Mutating a nanobody against a LuxR family regulator

The starting design is a 117-residue nanobody (VHH) that rests all three of its CDR loops on a LuxR family bacterial regulatory protein from Bacteroidaceae, possibly a single domain of the full protein. Every structure and outcome here is a computed prediction, not a laboratory measurement.

Target sequence: MQSKDIPTKREQDVLQAVAKGLNTHEIAHLLGISENTVETFRKKLLSKFGAKNAIDLVVKAVSQGWVSVQ

Starting binder: QVQLQESGGGLVQPGGSLRLSCAASGSTSSFYRMGWYRQAPGKQRELVAAITSFGVELYADSVKGRFTISRDNAKNTVYLQMNSLKPEDTAVYYCTARGPDGLSDYWGQGTQVTVSS

Predicted starting complex, target first:
Amino acid sequence: MQSKDIPTKREQDVLQAVAKGLNTHEIAHLLGISENTVETFRKKLLSKFGAKNAIDLVVKAVSQGWVSVQ
Amino acid sequence: QVQLQESGGGLVQPGGSLRLSCAASGSTSSFYRMGWYRQAPGKQRELVAAITSFGVELYADSVKGRFTISRDNAKNTVYLQMNSLKPEDTAVYYCTARGPDGLSDYWGQGTQVTVSS
Repeated sequence: MQSKDIPTKREQDVLQAVAKGLNTHEIAHLLGISENTVETFRKKLLSKFGAKNAIDLVVKAVSQGWVSVQ
Repeated sequence: QVQLQESGGGLVQPGGSLRLSCAASGSTSSFYRMGWYRQAPGKQRELVAAITSFGVELYADSVKGRFTISRDNAKNTVYLQMNSLKPEDTAVYYCTARGPDGLSDYWGQGTQVTVSS
């Protein structure tokens, strides 16, 4: 993974929440940020991982060691 | 269109058990998350339990240790085993399913669970 493709700390917080099955509204509530901000982070995560949807994102993030789903 | 069919609700005495089932039809996609919400009269709808396609389980604090969620991905079916039921568990229980984008929820019509002597 190129350094420009590394998720930021805040993007990693969103990634962990996505891996737990949370949607935009639930993540916004959990992290105390707006839904628009969550959507921005989700789009950046999808781009950085080359993922087409949340399932694909989590598969790639787990395989690269960014999250655990245990 | 995705359709969710709940079953297994009913009347049970305190301390009893029920097993809810919810089958999804009309879709060949894996669901990212399936789960259960409940709503008692005069209360807000609340999450009871959910399970992701990766096996991550979520429970409301009020049901931890008493309820167990599971899923059969091949059948697109989610189950809720409810043990040690209390009168406060009385509610309409709604099945939900979340599509692969992790955003949109589908909802069942609900099944009544009543815990009473």

Numbering runs sequentially along each chain and follows no antibody scheme. In the binder's CDR1, Tyr32 lies against target Val18, Gly21, Ala54, Ile55 and Val58 and hydrogen-bonds to the Val18 backbone. In CDR2, Phe54 covers target Val58, Val59 and Val69. Binder Arg33 and Arg98 each hydrogen-bond to the target's Gly21 backbone and form a salt bridge with its Glu26, which framework Tyr37 also reaches. In CDR3, Pro100 pairs backbone to backbone with target Ala54 and Ile55, while Asp101 and Leu103 meet target Arg42.

All mutations are in the binder. Each variant is built on and compared with the template, the best design up to that point.

1. Q: Should the Tyr32Asp, Gly102Ala, Leu103Gln variant bind worse than the template? A: Yes, it is predicted to be far worse. No reliable pose emerges. Aspartate would put a charge where the tyrosine ring meets nonpolar target Val18, Ala54 and Ile55, a plausible cost, although the two CDR3 mutations may contribute.

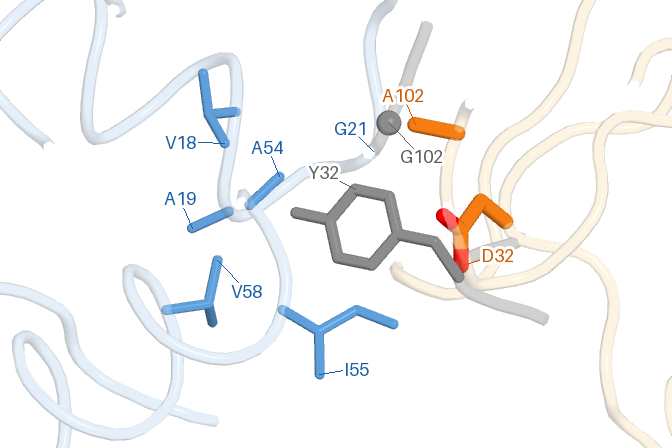
Tyr32Asp and Gly102Ala near target Val18, Ala54 and Ile55, with old side chains gray, new ones orange and target residues blue. Here and below, any dashes link polar atoms that lie close in one sampled model; only those that persist from model to model count as bonds in the text.

2. Q: Can the Tyr32Ile, Arg98Gln, Pro100Tyr variant out-bind the template? A: No, the prediction falls far short. Its placement is uncertain. Isoleucine cannot supply tyrosine's hydrogen bond, glutamine cannot form a salt bridge with target Glu26, and a large ring at 100 may crowd the close backbone approach to target Ala54.

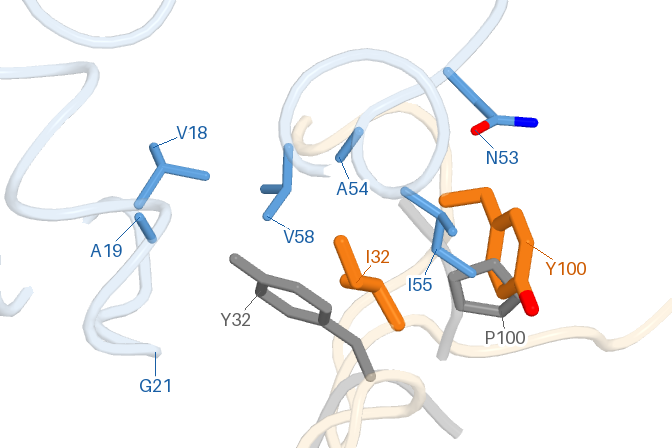
Tyr32Ile and Pro100Tyr with target Val18, Asn53, Ala54 and Ile55.

3. Q: What do Ser53Arg, Phe54Gln and Asp101Ser do to recognition of the target? A: Predicted recognition suffers badly. The variant finds no settled position. Binder Ser53 has no steady contact to lose, but glutamine at 54 offers a polar amide to the target's valine patch, which probably suits a ring better.

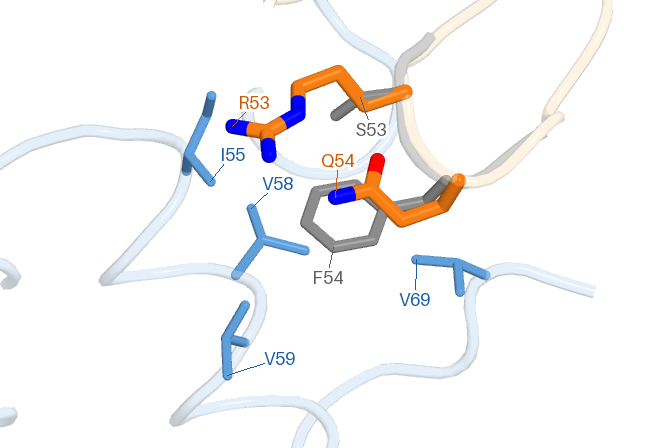
Phe54Gln and Ser53Arg laid onto the template's pose, near target Val58, Val59 and Val69.

4. Q: Is the Thr52Gln, Leu58Trp, Leu103Glu variant a gain, a loss or neutral for binding? A: A predicted loss. Binder Thr52 and Leu58 only graze the target around Lys20, so larger residues might lack room. Glutamate at 103 could in principle pair with target Arg42, but no dependable pose supports that idea.

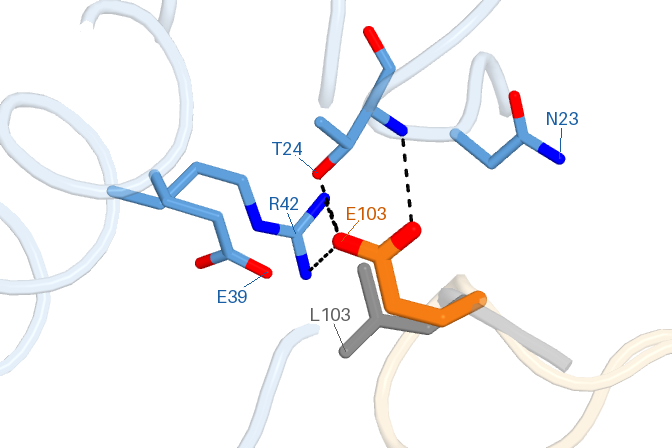
Leu103Glu with target Asn23, Thr24, Glu39 and Arg42.

5. Q: How would binding shift with Tyr32Trp, Thr52Asp and Ser53Phe? A: It would likely weaken greatly. The binder's position becomes unclear. Tryptophan keeps 32 aromatic but may be too broad for the space between target Val18 and Ala54, and aspartate at 52 brings a charge near the backbone around target Gly21.

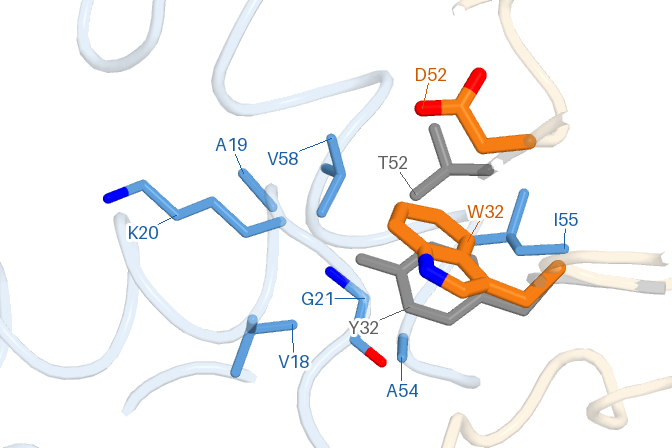
Tyr32Trp and Thr52Asp with target Val18, Lys20, Gly21 and Ala54.

6. Q: Is the Tyr32Phe, Phe54Tyr, Arg98Gln variant worse at binding than the template? A: No, it is predicted to be better. Binder Phe32 gives up the hydrogen bond to target Val18 but keeps most of its nonpolar contacts. Binder Tyr54 now hydrogen-bonds to the backbone of target Val18 and Ala19 while still covering Val58 and Val69. Binder Gln98 stays against target Asn23, without the Gly21 bond or Glu26 salt bridge, and binder Leu58 settles onto target Gly21 and Leu22. The new bonds from 54 may outweigh the losses, though no mutation is tested alone. All three carry forward as the new template.

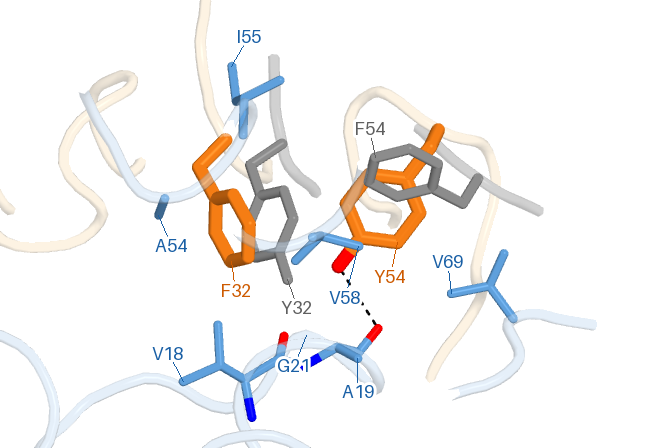
Tyr32Phe and Phe54Tyr with target Val18, Ala19, Val58 and Val69.

7. Q: Should the Ser53Lys, Tyr54Thr, Leu58Phe variant bind worse than the template? A: Yes, much worse in the prediction. No trustworthy complex forms. Threonine is probably too short to span target Ala19, Val58 and Val69 as tyrosine does, and phenylalanine may disturb the fit of binder 58 against target Gly21 and Leu22.

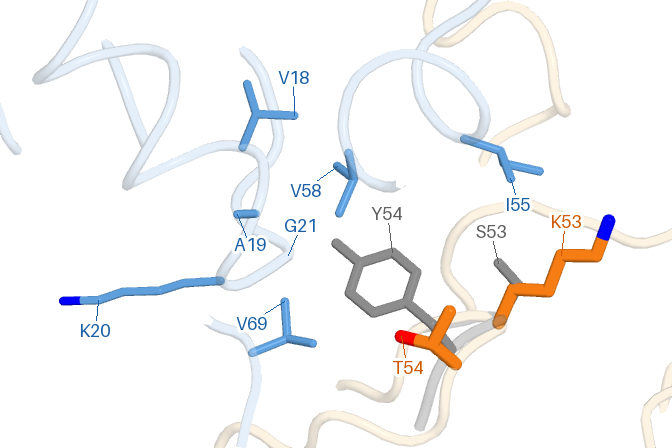
Tyr54Thr and Ser53Lys laid onto the template's pose, near target Ala19, Ile55, Val58 and Val69.

8. Q: Can the Ser30Asp, Phe32Val, Leu103Tyr variant out-bind the template? A: No, it is expected to fall well short. Its pose is unresolved. Valine is nonpolar but presumably cannot reach from target Val18 across to Ile55. Aspartate at 30 also adds charge beside that isoleucine, and tyrosine replaces the leucine now resting on target Glu39.

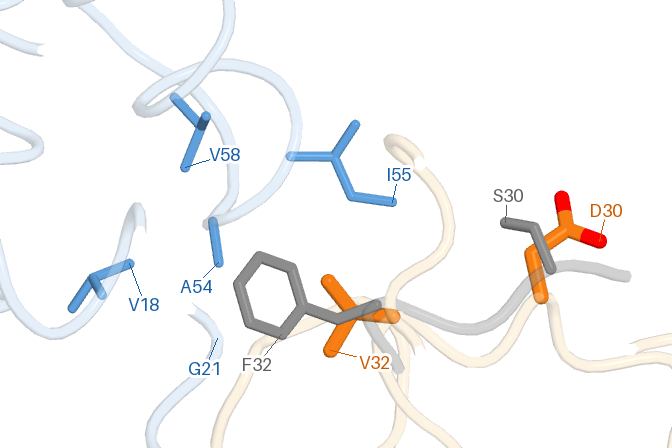
Phe32Val and Ser30Asp with target Val18, Ala54 and Ile55.

9. Q: How do Phe31Trp, Arg33His and Ser53Ile affect recognition? A: Modelled recognition suffers severely. The docking is unreliable. Binder 31 and 53 only brush target Ile55, whereas Arg33 engages target Gly21, Asn23 and Glu26. Histidine, shorter and mostly uncharged, is unlikely to preserve that network.

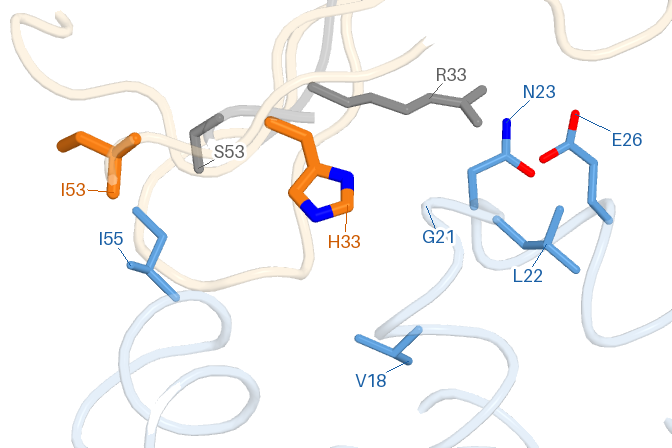
Arg33His and Ser53Ile with target Gly21, Asn23, Glu26 and Ile55.

10. Q: Gain, loss or neutral: where does the Phe32Leu, Thr52Asn, Gln98Tyr variant belong? A: It is a large predicted loss. With no firm pose, the cause is open. Leucine lacks the flat face that phenylalanine presents to target Val18 and Gly21, and tyrosine at 98 may be too bulky beside target Asn23.

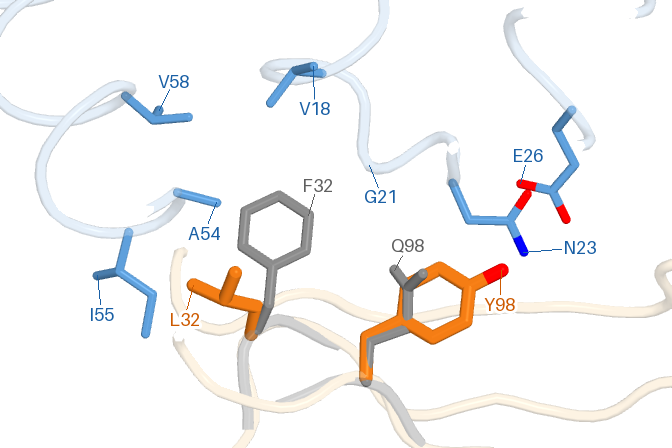
Phe32Leu and Gln98Tyr laid onto the template's pose, near target Val18, Gly21 and Asn23.

11. Q: How would binding shift if the binder took on Phe32Tyr, Tyr54Trp and Pro100Ser? A: It is predicted to strengthen. The restored Tyr32 hydrogen-bonds to the backbone of target Val18 and Leu22. Binder Trp54 keeps a bond to the target's Ala19 backbone and extends its nonpolar coverage to Ile55. Binder Ser100 preserves the backbone pairing with target Ala54 and adds contact with Asn53 and Ile55. The two rings appear to share the work, each satisfying backbone groups while covering nonpolar surface, although binder Leu58 loses target Leu22 and Gly102 loses a bond to target Arg42. This variant, still carrying Gln98, becomes the template.

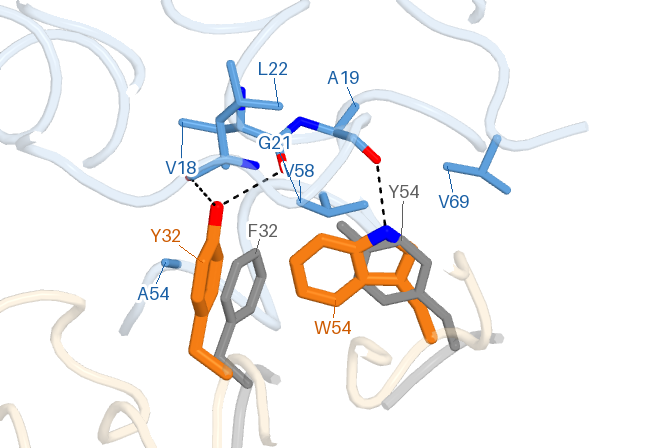
Tyr54Trp and Phe32Tyr with target Val18, Ala19, Leu22, Val58 and Val69.

12. Q: Is the Tyr32Val, Leu58Tyr, Leu103Val variant worse at binding than the template? A: Yes, far worse by prediction. It has no convincing placement. Valine removes both the ring and the hydroxyl that reaches the target's Val18 and Leu22 backbone. The other mutations alter contacts with target Gly21 and Glu39 and may add to the loss.

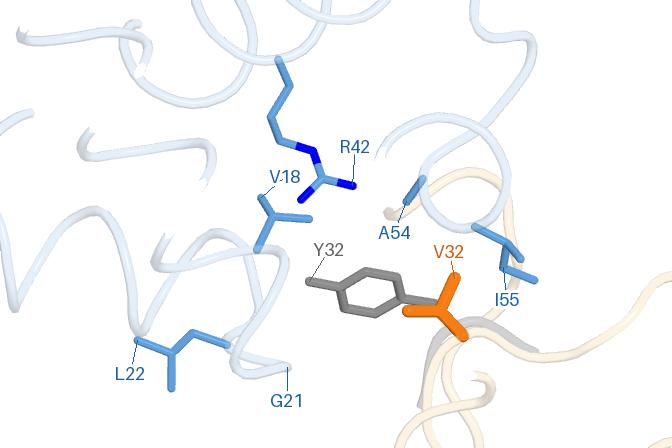
Tyr32Val with target Val18, Gly21, Leu22 and Ala54.

13. Q: Should we expect the Tyr32Phe, Ser53Arg, Asp101Ser variant to bind worse than the template? A: Yes, the predicted drop is large. The pose is again uncertain. Phenylalanine at 32 served in variant 6, but its missing hydroxyl may matter more alongside Trp54. Ser53Arg and Asp101Ser also appear together in variant 3, so they are suspects too, though their slight contacts in the template explain little.

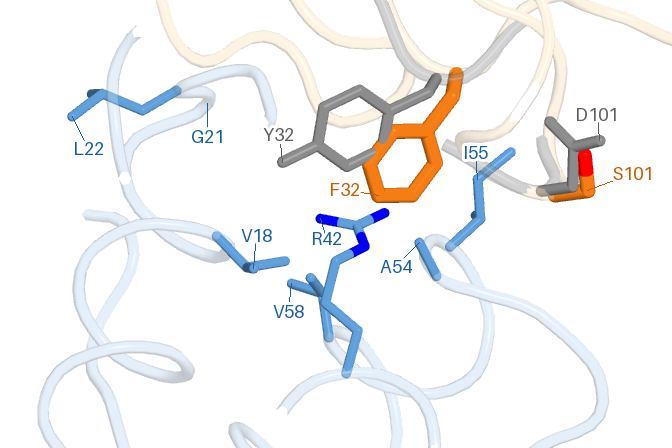
Tyr32Phe and Asp101Ser laid onto the template's pose, near target Val18, Leu22 and Arg42.

14. Q: Can the Tyr32Leu, Ser100Trp, Gly102Ala variant out-bind the template? A: No, its computed binding is far poorer. Binder Leu32 touches target Ala54 and Ile55 but loses Val18 and the hydrogen bonds. Binder Trp100 keeps only target Asn53, giving up Ile55 and the Ala54 backbone pairing, which suggests that its bulk pushes the loop away. Binder Ala102 stays peripheral, like the glycine before it.

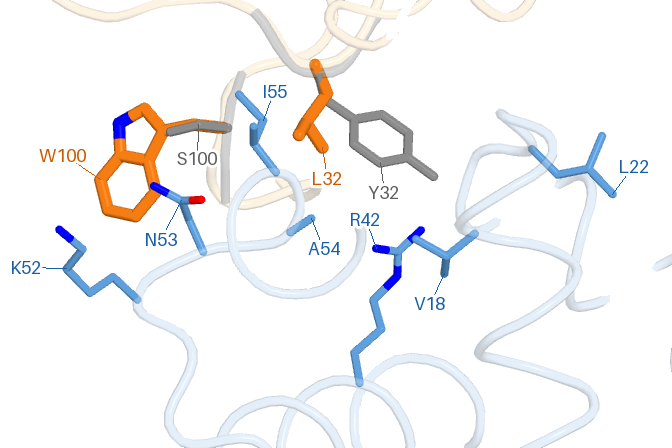
Tyr32Leu and Ser100Trp with target Val18, Asn53, Ala54 and Ile55.

15. Q: What is the effect of Tyr32Val, Arg33Lys and Gly102Ser on recognition? A: Recognition is predicted to suffer greatly. No clear pose remains. Lysine keeps the charge for target Glu26 but lacks arginine's branched tip, so it may not also reach the Gly21 backbone. Valine at 32, present in earlier losses, could equally be responsible.

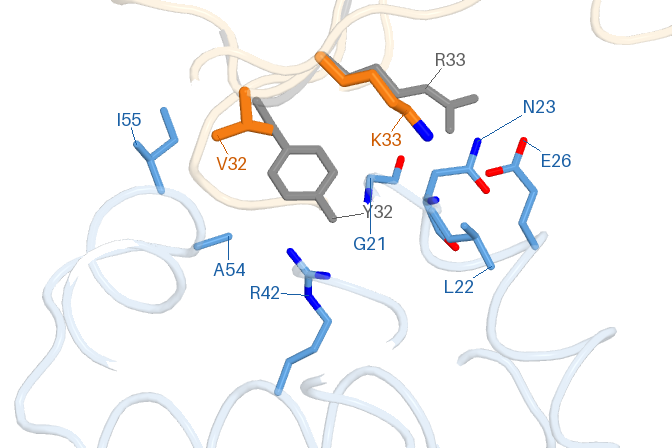
Tyr32Val and Arg33Lys laid onto the template's pose, near target Gly21, Leu22 and Glu26.

16. Q: Does the Tyr32Ile, Ser100Met, Leu103Tyr variant count as a gain, a loss or neutral? A: A large loss, as modelled. Binder Ile32 contacts target Ala54 and Ile55 without any hydrogen bond. Binder Met100 retains target Asn53 and Ile55 but not the Ala54 backbone pairing, and Tyr103 shifts from target Glu39 to Lys43. As in variant 14, nonpolar contact seems a poor substitute for backbone bonds.

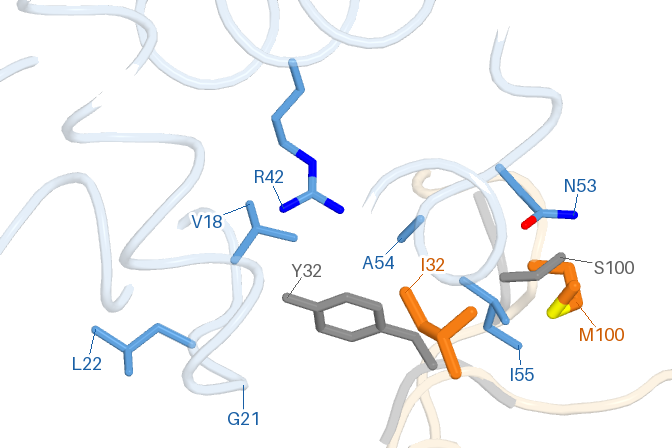
Tyr32Ile and Ser100Met with target Val18, Asn53, Ala54 and Ile55.

17. Q: Which way would binding move with Tyr32Arg, Thr52Phe and Asp101Pro? A: It would probably weaken sharply. The binder cannot be placed with confidence. Arginine can donate hydrogen bonds but would bring charge between target Val18 and Ala54. Phenylalanine at 52 may crowd target Gly21, and proline may reshape CDR3.

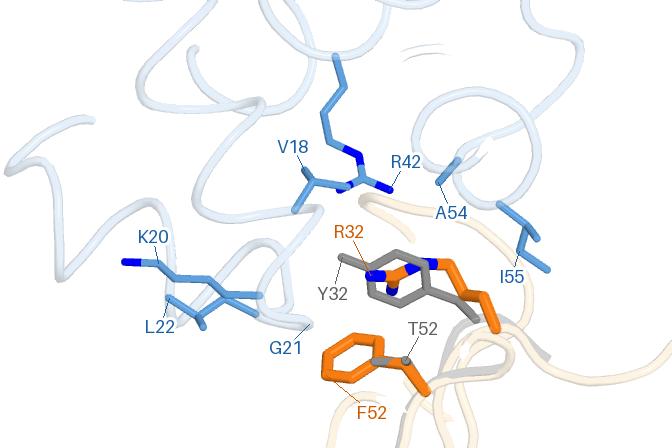
Tyr32Arg and Thr52Phe laid onto the template's pose, near target Val18, Gly21 and Ala54.

18. Q: Is the Trp54Phe, Ser100Pro, Gly102Ser variant worse at binding than the template? A: Yes, it is predicted to be worse. Binder Phe54 still covers target Ile55, Val58 and Val69 but loses Ala19, hydrogen bond included, and Gln98 leaves target Asn23. Meanwhile, binder Pro100 pairs with the backbone of target Ala54 and Ile55, and Ser102 and Asp101 gain bonds to target Arg42. These additions apparently do not compensate, which hints at the value of a hydrogen-bond donor at 54.

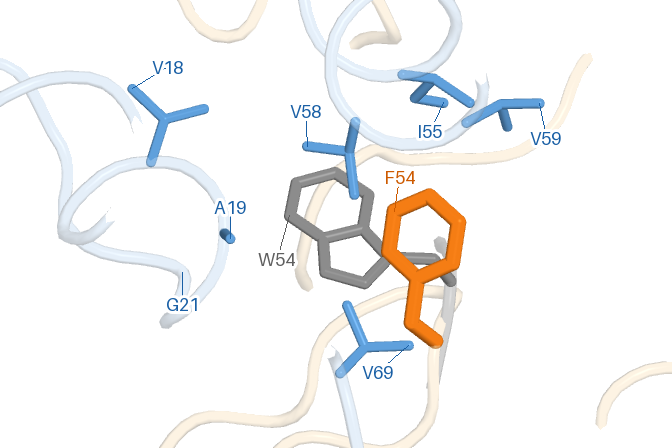
Trp54Phe with target Ala19, Ile55, Val58 and Val69.

19. Q: Should the Arg33Ala, Gly102Ser, Leu103Ile variant bind worse than the template? A: Yes, it is expected to be far worse. Its position on the target is undetermined. Alanine can make neither the Glu26 salt bridge nor arginine's side-chain bond to the target backbone. That seems the likeliest cause, since Ser102 is compatible with a pose in variant 18 and isoleucine resembles leucine.

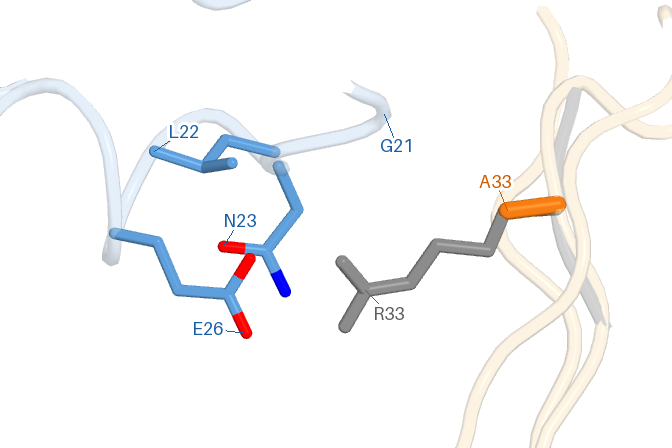
Arg33Ala laid onto the template's pose, near target Gly21, Asn23 and Glu26.

The best design overall is variant 11, which differs from the start by Phe54Trp, Arg98Gln and Pro100Ser. Its predicted binding is far better than the starting design's, and its modelled interface is moderately confident.

Final binder: QVQLQESGGGLVQPGGSLRLSCAASGSTSSFYRMGWYRQAPGKQRELVAAITSWGVELYADSVKGRFTISRDNAKNTVYLQMNSLKPEDTAVYYCTAQGSDGLSDYWGQGTQVTVSS

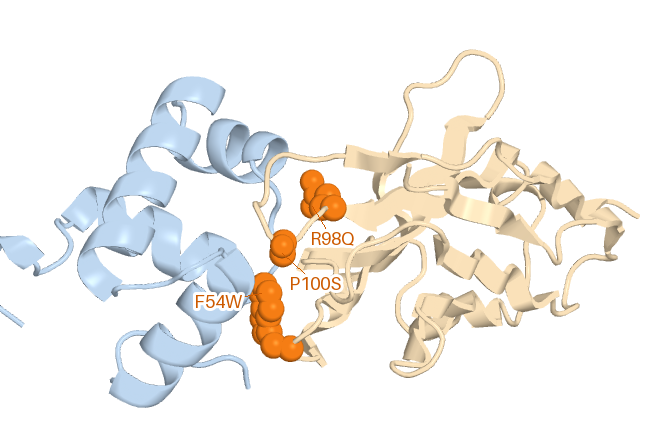
The final complex, with the target pale blue, the binder pale orange and side chains that differ from the start as orange spheres.

Because every variant combines mutations, the preferences at single positions are inferences. The predictions favor rings that cover nonpolar target surface while bonding to exposed backbone. At binder 32 that means tyrosine, reaching target Val18 and Leu22, with phenylalanine workable in one setting. At 54 it means tryptophan or tyrosine, covering target Val58 and Val69 and bonding to Ala19. They also favor arginine at 33, engaging target Gly21 and, together with Tyr37, Glu26. Binder 100 suits a compact serine or proline that allows backbone pairing with target Ala54, while 98 can be a neutral glutamine against target Asn23. Binder Val56, Leu58 and Leu103 complete the edges.

The predictions disfavor aliphatic, charged or oversized residues at 32, nonaromatic polar residues at 54, replacing Arg33, and bulk at 100. Enlarging the lightly engaged positions 52 and 53 appears only in variants with weaker predicted binding.